Substitutions in an antibody Fv against a bacterial HTH cro/C1-type domain-containing protein

The target, an HTH cro/C1-type domain-containing protein, has the sequence: MNKNMRQLRLDRGHTQQSLAEKVGVAKPTIHLIEVGKYNPSLKVMKKICNELNATLEHLFGDESYIED

The starting Fv, numbered sequentially along each chain, is: VH: EVQLVESGGGLVQPGGSLRLSCAASGFSISSSTMHWVRQAPGKGLEWVAYIRPYFGITDYADSVKGRFTISADTSKNTAYLQMNSLRAEDTAVYYCARLVYGYRNDDDILVFYWGQGTLVTVSS VL: DIQMTQSPSSLSASVGDRVTITCRASQDINNFLAWYQQKPGKAPKLLIYSASNLESGVPSRFSGSGSGTDFTLTISSLQPEDFATYYCQQLKKTPRTFGQGTKVEIK

Predicted starting complex, target first:
């Protein structure tokens, strides 16, 4: 589970759908990234970081994944 | 049982400083966001600041930017609000709050749970 | 920032009355709205989350409705213990702003 991504998405006022639209992926892709079942490409990671105004380390560093 | 206990309030002169503490139990603040919300006497609720303790991500209300600093010590499971350059309008009960990020049936659920508050009085 | 406007600012009602409090957001907040009750000298107590879901232990006379920008808290039969101030809060995005409050007085 990528709790940091989910929480920051919600702090920025995005649904999974609206973030998916801004990043150019399907909604299921955002969900799978957040639950830890899909590793996005570096290109997708950067788009997510830009949209959420966060660093790669905040969202995709080793300590960003917390088992739920 | 989840609890939030604020402390450190008191009487302080204008221009002075005070540090508030919010001791959390029943959950780890490292996996949560912690918030401060204040309420001036006879007035409504005003959000003040939040912190995501794991990475130290913070944000502040415009009314307190540059004067207040939110921080956390995850080893003590405690959040802090350092208040500098205090003004009379900062007089309020200061509440600590935990934002819970829930998820059910593909819906995001967001809920604040509150501490009891601590009074800060800024007066000559 | 999302502005939250409550109405009325205060009201007086009798025990047994149906009371309605409204909250309007300056922009679409979906269902990310909570209602709180606050009694003098106490912290706010959660009543309703996600606009319409009753928090555990809250009496069923409380209900919430609405989505988008217009939201309503209803007390179906006002009780003496319902004397309090009520606040809405948006949780769509930071800062998590509050309405100015509605003071309910029992006649």
């Amino acid at each position: 589970m990528n709790k940091n991504m989910r929480q920051l998405r919600l702090d920025r006022g995005h649904t999974q759908q609206s973030l998916a639209e801004k990043v150019g992926v399907a909604k299921p892709t955002i969900h799978l990234i957040e639950v830890g079942k899909y590793n996005p490409s570096l290109k997708v990671m950067k788009k997510i970081c830009n949209e959420l105004n966060a660093t790669l380390e905040h969202l995709f560093g080793d300590e960003s994944y917390i088992e739920d | 049982e989840v609890q939030l206990v604020e402390s450190g309030g008191g009487l302080v002169q204008p221009g002075g400083s005070l540090r508030l503490s919010c001791a959390a139990s029943g959950f780890s603040i490292s996996s949560s966001t912690m918030h401060w919300v204040r309420q001036a006497p006879g007035k409504g609720l005003e959000w003040v600041a939040y912190i995501r303790p794991y990475f130290g991500i913070t944000d502040y209300a415009d009314s307190v930017k540059g004067r207040f600093t939110i921080s956390a010590d995850t080893s003590k499971n405690t959040a802090y609000l350092q208040m500098n350059s205090l003004r009379a309008e900062d007089t309020a009960v200061y509440y600590c709050a935990r934002l819970v990020y829930g998820y059910r049936n593909d819906d995001d659920i967001l809920v604040f749970y509150w501490g009891q508050g601590t009074l800060v009085t800024v007066s000559s | 920032d999302i502005q939250m406007t409550q109405s009325p600012s205060s009201l007086s009602a009798s025990v047994g009355d149906r009371v309605t409090i409204t909250c309007r957001a300056s922009q679409d907040i979906n269902n990310f709205l909570a209602w709180y009750q606050q009694k003098p000298g106490k912290a706010p107590k959660l009543l309703i989350y996600s606009a319409s879901n009753l928090e555990s232990g809250v009496p069923s006379r409380f209900s919430g409705s609405g989505s988008g920008t217009d939201f309503t808290l209803t007390i179906s039969s006002l009780q003496p213990e319902d004397f309090a101030t009520y606040y809405c809060q948006q949780l769509k995005k930071t800062p998590r702003t509050f309405g100015q409050g509605t003071k309910v007085e029992i006649k």

All structures and binding effects described here are predicted by computation, and none has been measured in the laboratory.

The variant with heavy-chain Y54R + L110K ranks lower than the starting sequence. In the parent, Y54 in CDR-H2 lies against target E63 and hydrogen-bonds to its backbone, while L110 in CDR-H3 grazes target L10. Both become long, positively charged residues, and the model finds no reliable binding arrangement. Either change could be responsible.

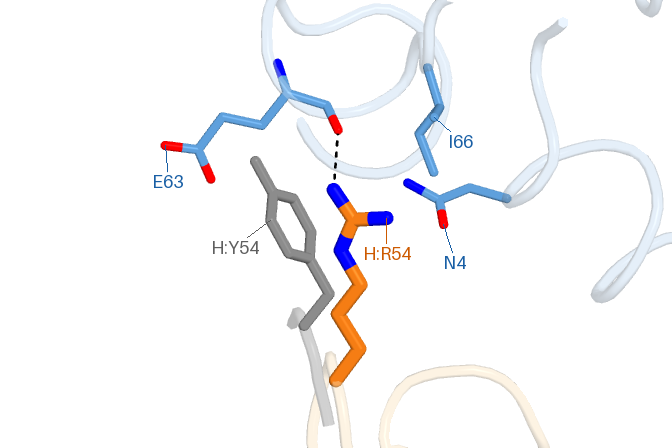
Heavy-chain Y54R with target N4, E63 and I66, showing the old side chain in gray, the new one in orange and the target residues in blue. In every panel, a dashed line is a polar contact in that particular model; the text follows the consensus of the predictions, so the two can differ.

Light-chain R96Y, in CDR-L3, makes the Fv less likely to bind, by the model. The arginine forms a salt bridge with target D11 and a hydrogen bond to the backbone of target L10, both in a helix. Tyrosine is uncharged and cannot form that salt bridge, which may explain why the variant has no well-defined placement.

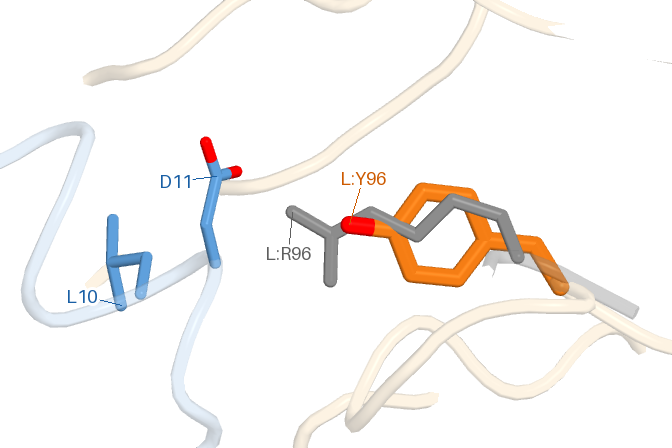
Light-chain R96Y with target L10 and D11.

With heavy-chain Y101H, the design ranks lower. Y101 in CDR-H3 lies along the target helix, against Q7, L10 and D11. It hydrogen-bonds to D11 and, through its own backbone, to target R6. The histidine variant cannot be docked with confidence, possibly because the smaller ring covers less of the helix and lacks the reach of the tyrosine hydroxyl.

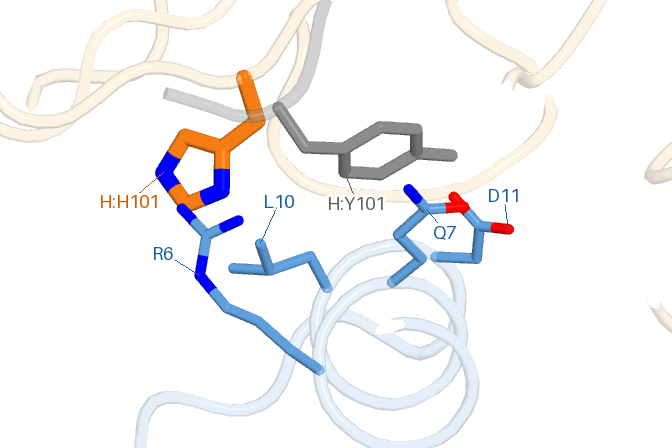
Heavy-chain Y101H, overlaid on the parent complex, with target R6, Q7, L10 and D11.

Heavy-chain D108E + L110M, both in CDR-H3, ranks below the parent sequence. D108 forms salt bridges with target R6 and R9 and rests against target L10, which L110 also brushes. Glutamate keeps the charge and methionine stays hydrophobic, yet the predicted arrangement becomes uncertain. Side-chain length or shape may therefore matter at one or both positions.

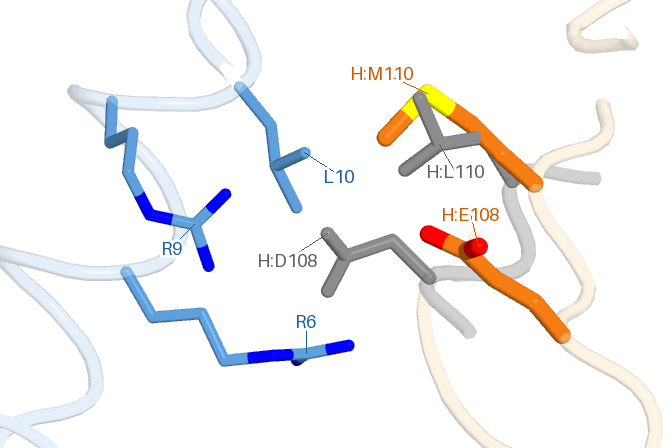
Heavy-chain D108E + L110M, overlaid on the parent complex, with target R6, R9 and L10.

The heavy-chain G102P variant is more likely to bind, by the model, and becomes the parent sequence. This CDR-H3 position hydrogen-bonds to target R6 through its backbone both before and after the substitution. Elsewhere, heavy-chain Y54 loses its bond to target E63, heavy-chain D108 its salt bridge with target R6, and light-chain T94 its backbone-to-backbone bond with target D11. The contacts thus do not explain the gain. Proline is far more constrained than glycine and may hold the loop in a suitable shape.

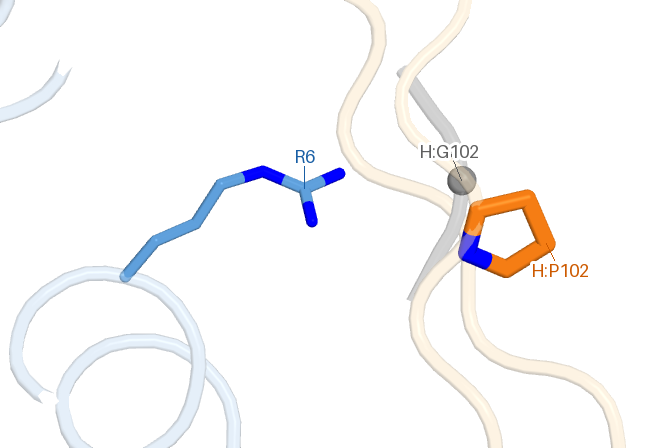
Heavy-chain G102P with target R6.

Heavy-chain Y54R + D108S ranks much lower than this new parent. Y54 now sits against target N4 and H58, and D108 retains its salt bridge with target R9. The variant gives up both the ring and the acid, and its position on the target is unresolved. Added positive charge may also be unwelcome near a helix rich in arginine.

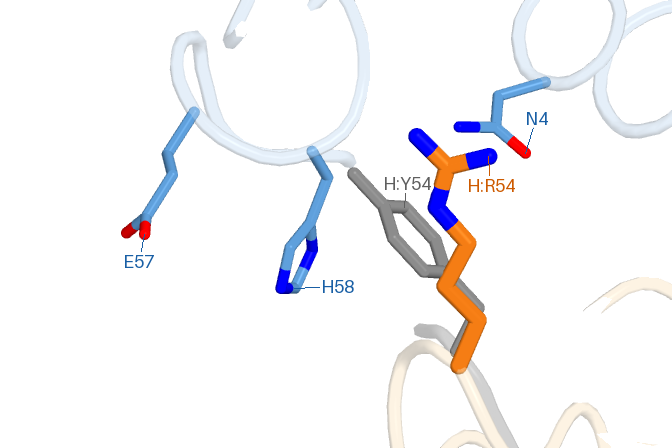
Heavy-chain Y54R, overlaid on the parent complex, with target N4, E57 and H58.

Combining heavy-chain F55R + D108V leaves the Fv far less likely to bind, by the model. F55 in CDR-H2 nestles against target N4, L8 and H58, a partly nonpolar patch that plausibly suits a ring better than a charge. Valine at 108 cannot pair with target R9. No dependable complex is predicted, and the two effects cannot be separated.

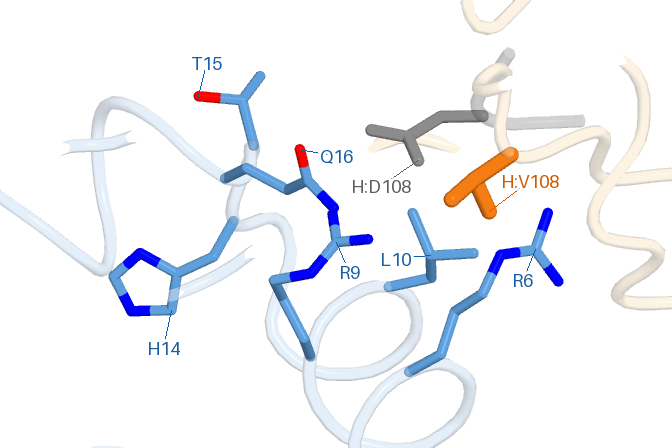
Heavy-chain D108V, overlaid on the parent complex, with target R6, R9, L10, H14, T15 and Q16.

The variant carrying heavy-chain F55I + L110F ranks far below the parent. Isoleucine replaces the flat ring that meets target N4, L8 and H58, and phenylalanine enlarges the side chain that now lies against target L10. Both positions stay hydrophobic, but the model cannot settle on a placement. Hydrophobicity alone appears insufficient at one or both sites.

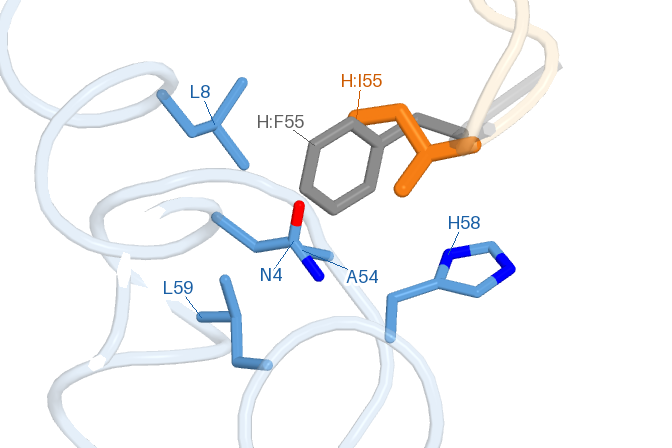
Heavy-chain F55I, overlaid on the parent complex, with target N4, L8, A54, H58 and L59.

For heavy-chain P53L + R104E, the ranking is much lower. Neither P53 in CDR-H2 nor R104 in CDR-H3 touches the target consistently, so lost contacts do not account for the uncertain docking. Removing a proline or reversing a charge could alter the loops that present the neighboring contact residues.

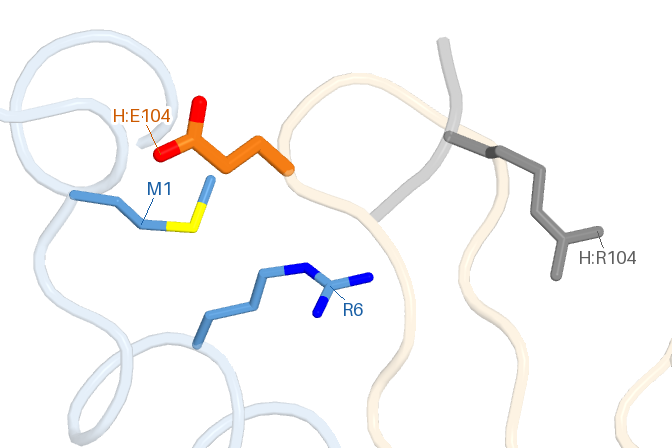
Heavy-chain R104E, overlaid on the parent complex, with target M1 and R6.

By the model, heavy-chain R52P + Y101I is much less likely to bind. In the parent, R52 in CDR-H2 hydrogen-bonds to target Q7 and forms a salt bridge with target D11, while Y101 contacts the same two residues. Neither new side chain can form hydrogen bonds, so D11 is deprived of two polar partners at once. Proline may also distort CDR-H2, and no reliable arrangement emerges.

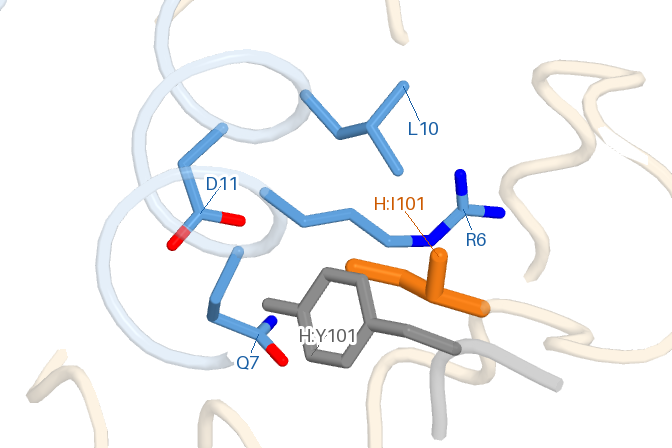
Heavy-chain Y101I with target R6, Q7, L10 and D11.

Heavy-chain D107W + D108T produces a variant that ranks far lower. The backbone of D107 hydrogen-bonds to target R6, and D108 pairs with target R9. The substitutions remove two negative charges from CDR-H3 beside these arginines and add a bulky ring. Weaker charge complementarity or crowding could explain why the complex is poorly defined.

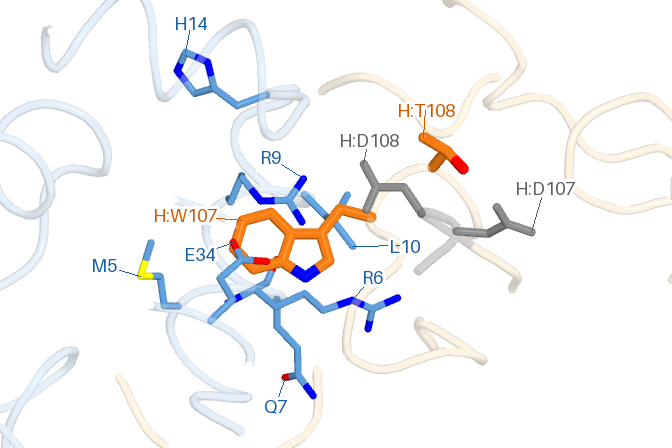
Heavy-chain D107W + D108T, overlaid on the parent complex, with target residues including R6, R9, L10 and E34.

The single substitution heavy-chain Y101E makes the design far less likely to bind, by the model. Glutamate lacks the ring that covers target Q7, L10 and D11, and it would put a negative charge beside D11. The variant has no trustworthy placement. Together with the histidine result, this suggests that the site favors both the broad ring and the hydroxyl of tyrosine.

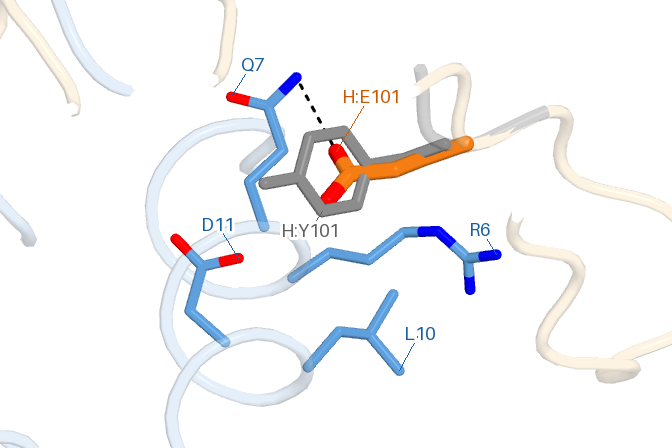
Heavy-chain Y101E with target R6, Q7, L10 and D11.

Heavy-chain S31Y + Y50H falls far below the parent in rank. S31 in CDR-H1 makes only glancing contact with target Q7, as does Y50 in CDR-H2 with target R12. Such light contacts do little to explain why the model can no longer place the Fv. Extra bulk at 31 or altered loop support at 50 may contribute.

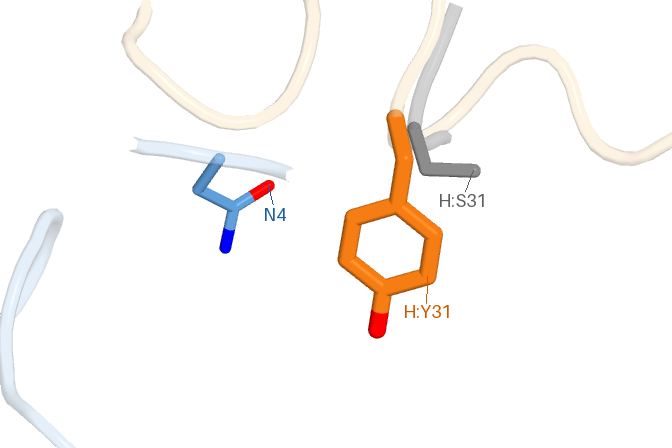
Heavy-chain S31Y, overlaid on the parent complex, with target N4.

A variant with heavy-chain D107G + light-chain R96Q ranks much lower. Glycine could in principle keep the backbone bond from position 107 to target R6, but it removes a charge and loosens the loop. Glutamine, like tyrosine before it, cannot replace the salt bridge from light-chain R96 to target D11. The docking is unresolved, and either substitution may be the cause.

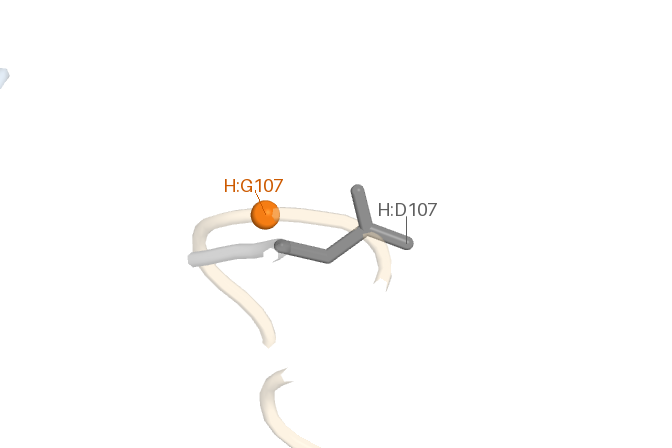
Heavy-chain D107G, overlaid on the parent complex, with no target residue near enough to be drawn.

With heavy-chain L99W + Y101K, binding is far less likely, by the model. L99 in CDR-H3 only skims target D11, and tryptophan adds considerable bulk there. Lysine could pair with D11 but lacks the tyrosine ring that spans target Q7, L10 and D11. No convincing complex forms in the prediction, consistent with the other replacements of Y101, although the tryptophan may share responsibility.

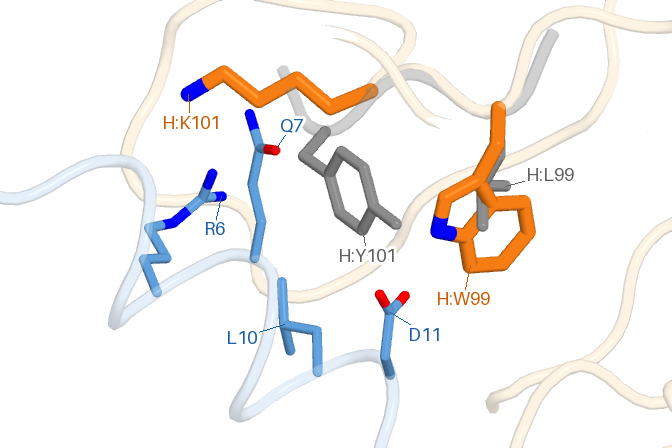
Heavy-chain L99W + Y101K, overlaid on the parent complex, with target R6, Q7, L10 and D11.

Heavy-chain T33S + R52N ranks higher and is carried forward as the parent sequence. In CDR-H1, T33 lightly touches target D11, and S33 lightly touches both Q7 and D11. N52 replaces the arginine's bond to Q7 and salt bridge with D11 with a hydrogen bond to D11. Light-chain R96 trades its salt bridge with D11 for a bond to that residue's backbone, and light-chain K92 loses contact with target G13. A positive charge at heavy-chain 52 is therefore dispensable in this setting. Smaller polar residues may fit more easily around D11, though neither substitution is tested alone.

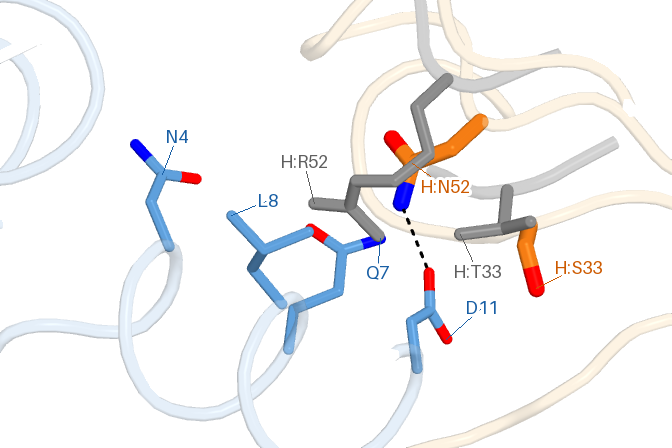
Heavy-chain T33S + R52N with target N4, Q7, L8 and D11.

Relative to this parent, heavy-chain Y54T + light-chain R96T is much less likely to bind, by the model. Y54 lies against target N4 and H58, hydrogen-bonding to N4 and to the backbone of H58, whereas the shorter threonine only brushes them. Light-chain T96 has no consistent contact in place of the arginine's bond to the backbone of target D11. Heavy-chain D107 also loses its salt bridge with target R6, its backbone bond to R9 and its contact with Q16. New contacts from heavy-chain D106 to target H31 and heavy-chain D108 to target L10 apparently do not compensate.

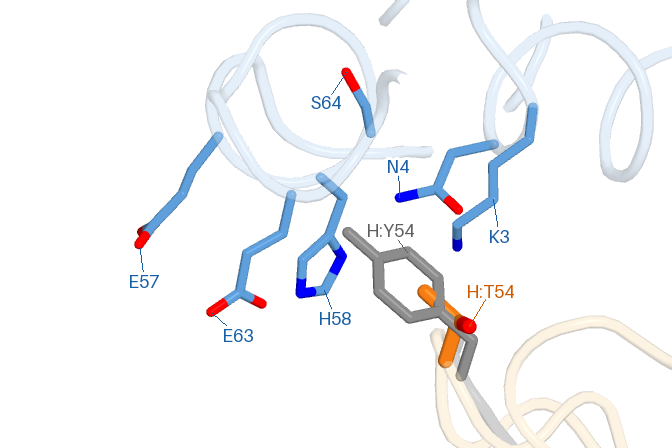
Heavy-chain Y54T with target residues including N4, E57, H58 and E63.

The heavy-chain V111I + F112L variant ranks higher than the parent and replaces it. These positions at the end of CDR-H3 make no persistent contact with the target before or after the change. The only new interaction brings heavy-chain D107 near the like-charged target E34, which should be unfavorable. The contacts leave the gain unexplained, though repacking at the base of the loop is a possible cause.

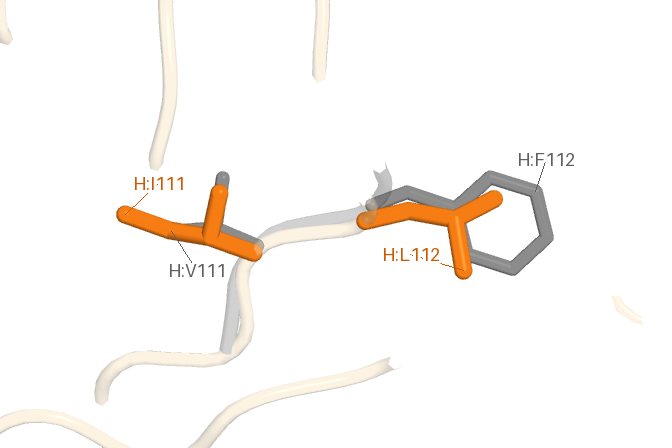
Heavy-chain V111I + F112L, with no target residue near enough to be drawn.

This variant is the best overall and carries heavy-chain T33S + R52N + G102P + V111I + F112L. It ranks far higher than the starting Fv, and its predicted interface is of moderate confidence.

Its sequence is: VH: EVQLVESGGGLVQPGGSLRLSCAASGFSISSSSMHWVRQAPGKGLEWVAYINPYFGITDYADSVKGRFTISADTSKNTAYLQMNSLRAEDTAVYYCARLVYPYRNDDDILILYWGQGTLVTVSS VL: DIQMTQSPSSLSASVGDRVTITCRASQDINNFLAWYQQKPGKAPKLLIYSASNLESGVPSRFSGSGSGTDFTLTISSLQPEDFATYYCQQLKKTPRTFGQGTKVEIK

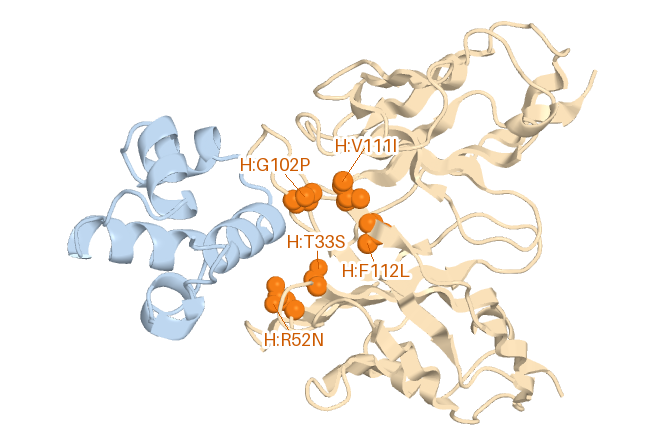
The final complex, with the target in pale blue, the Fv in pale orange and the side chains that differ from the start as orange spheres.

The predictions favor a binder that covers the target helix from N4 to D11. At its center, heavy-chain Y101 lies across target R6, Q7, L10 and D11. Target D11 takes hydrogen bonds from that tyrosine and the small polar heavy-chain N52, plus a backbone bond and, in the final model, a salt bridge from light-chain R96. Target R6 and R9 are met by acids, heavy-chain D107 and D108, which also reach Q16. The patch formed by target N4, L8, H58 and L59 appears to suit aromatic rings, supplied by heavy-chain Y54 and F55. Heavy-chain L110 and light-chain F32 add nonpolar contact with target L10, and heavy-chain Y103 rests against target R6.

The predictions also favor proline at heavy-chain 102, serine at 33 together with asparagine at 52, and isoleucine and leucine together at 111 and 112. They argue most directly against replacing heavy-chain Y101 or light-chain R96, where single substitutions rank lower. Removing the CDR-H2 rings, altering the two CDR-H3 aspartates or adding bulk at lightly contacting positions is also disfavored, although that evidence comes only from paired substitutions.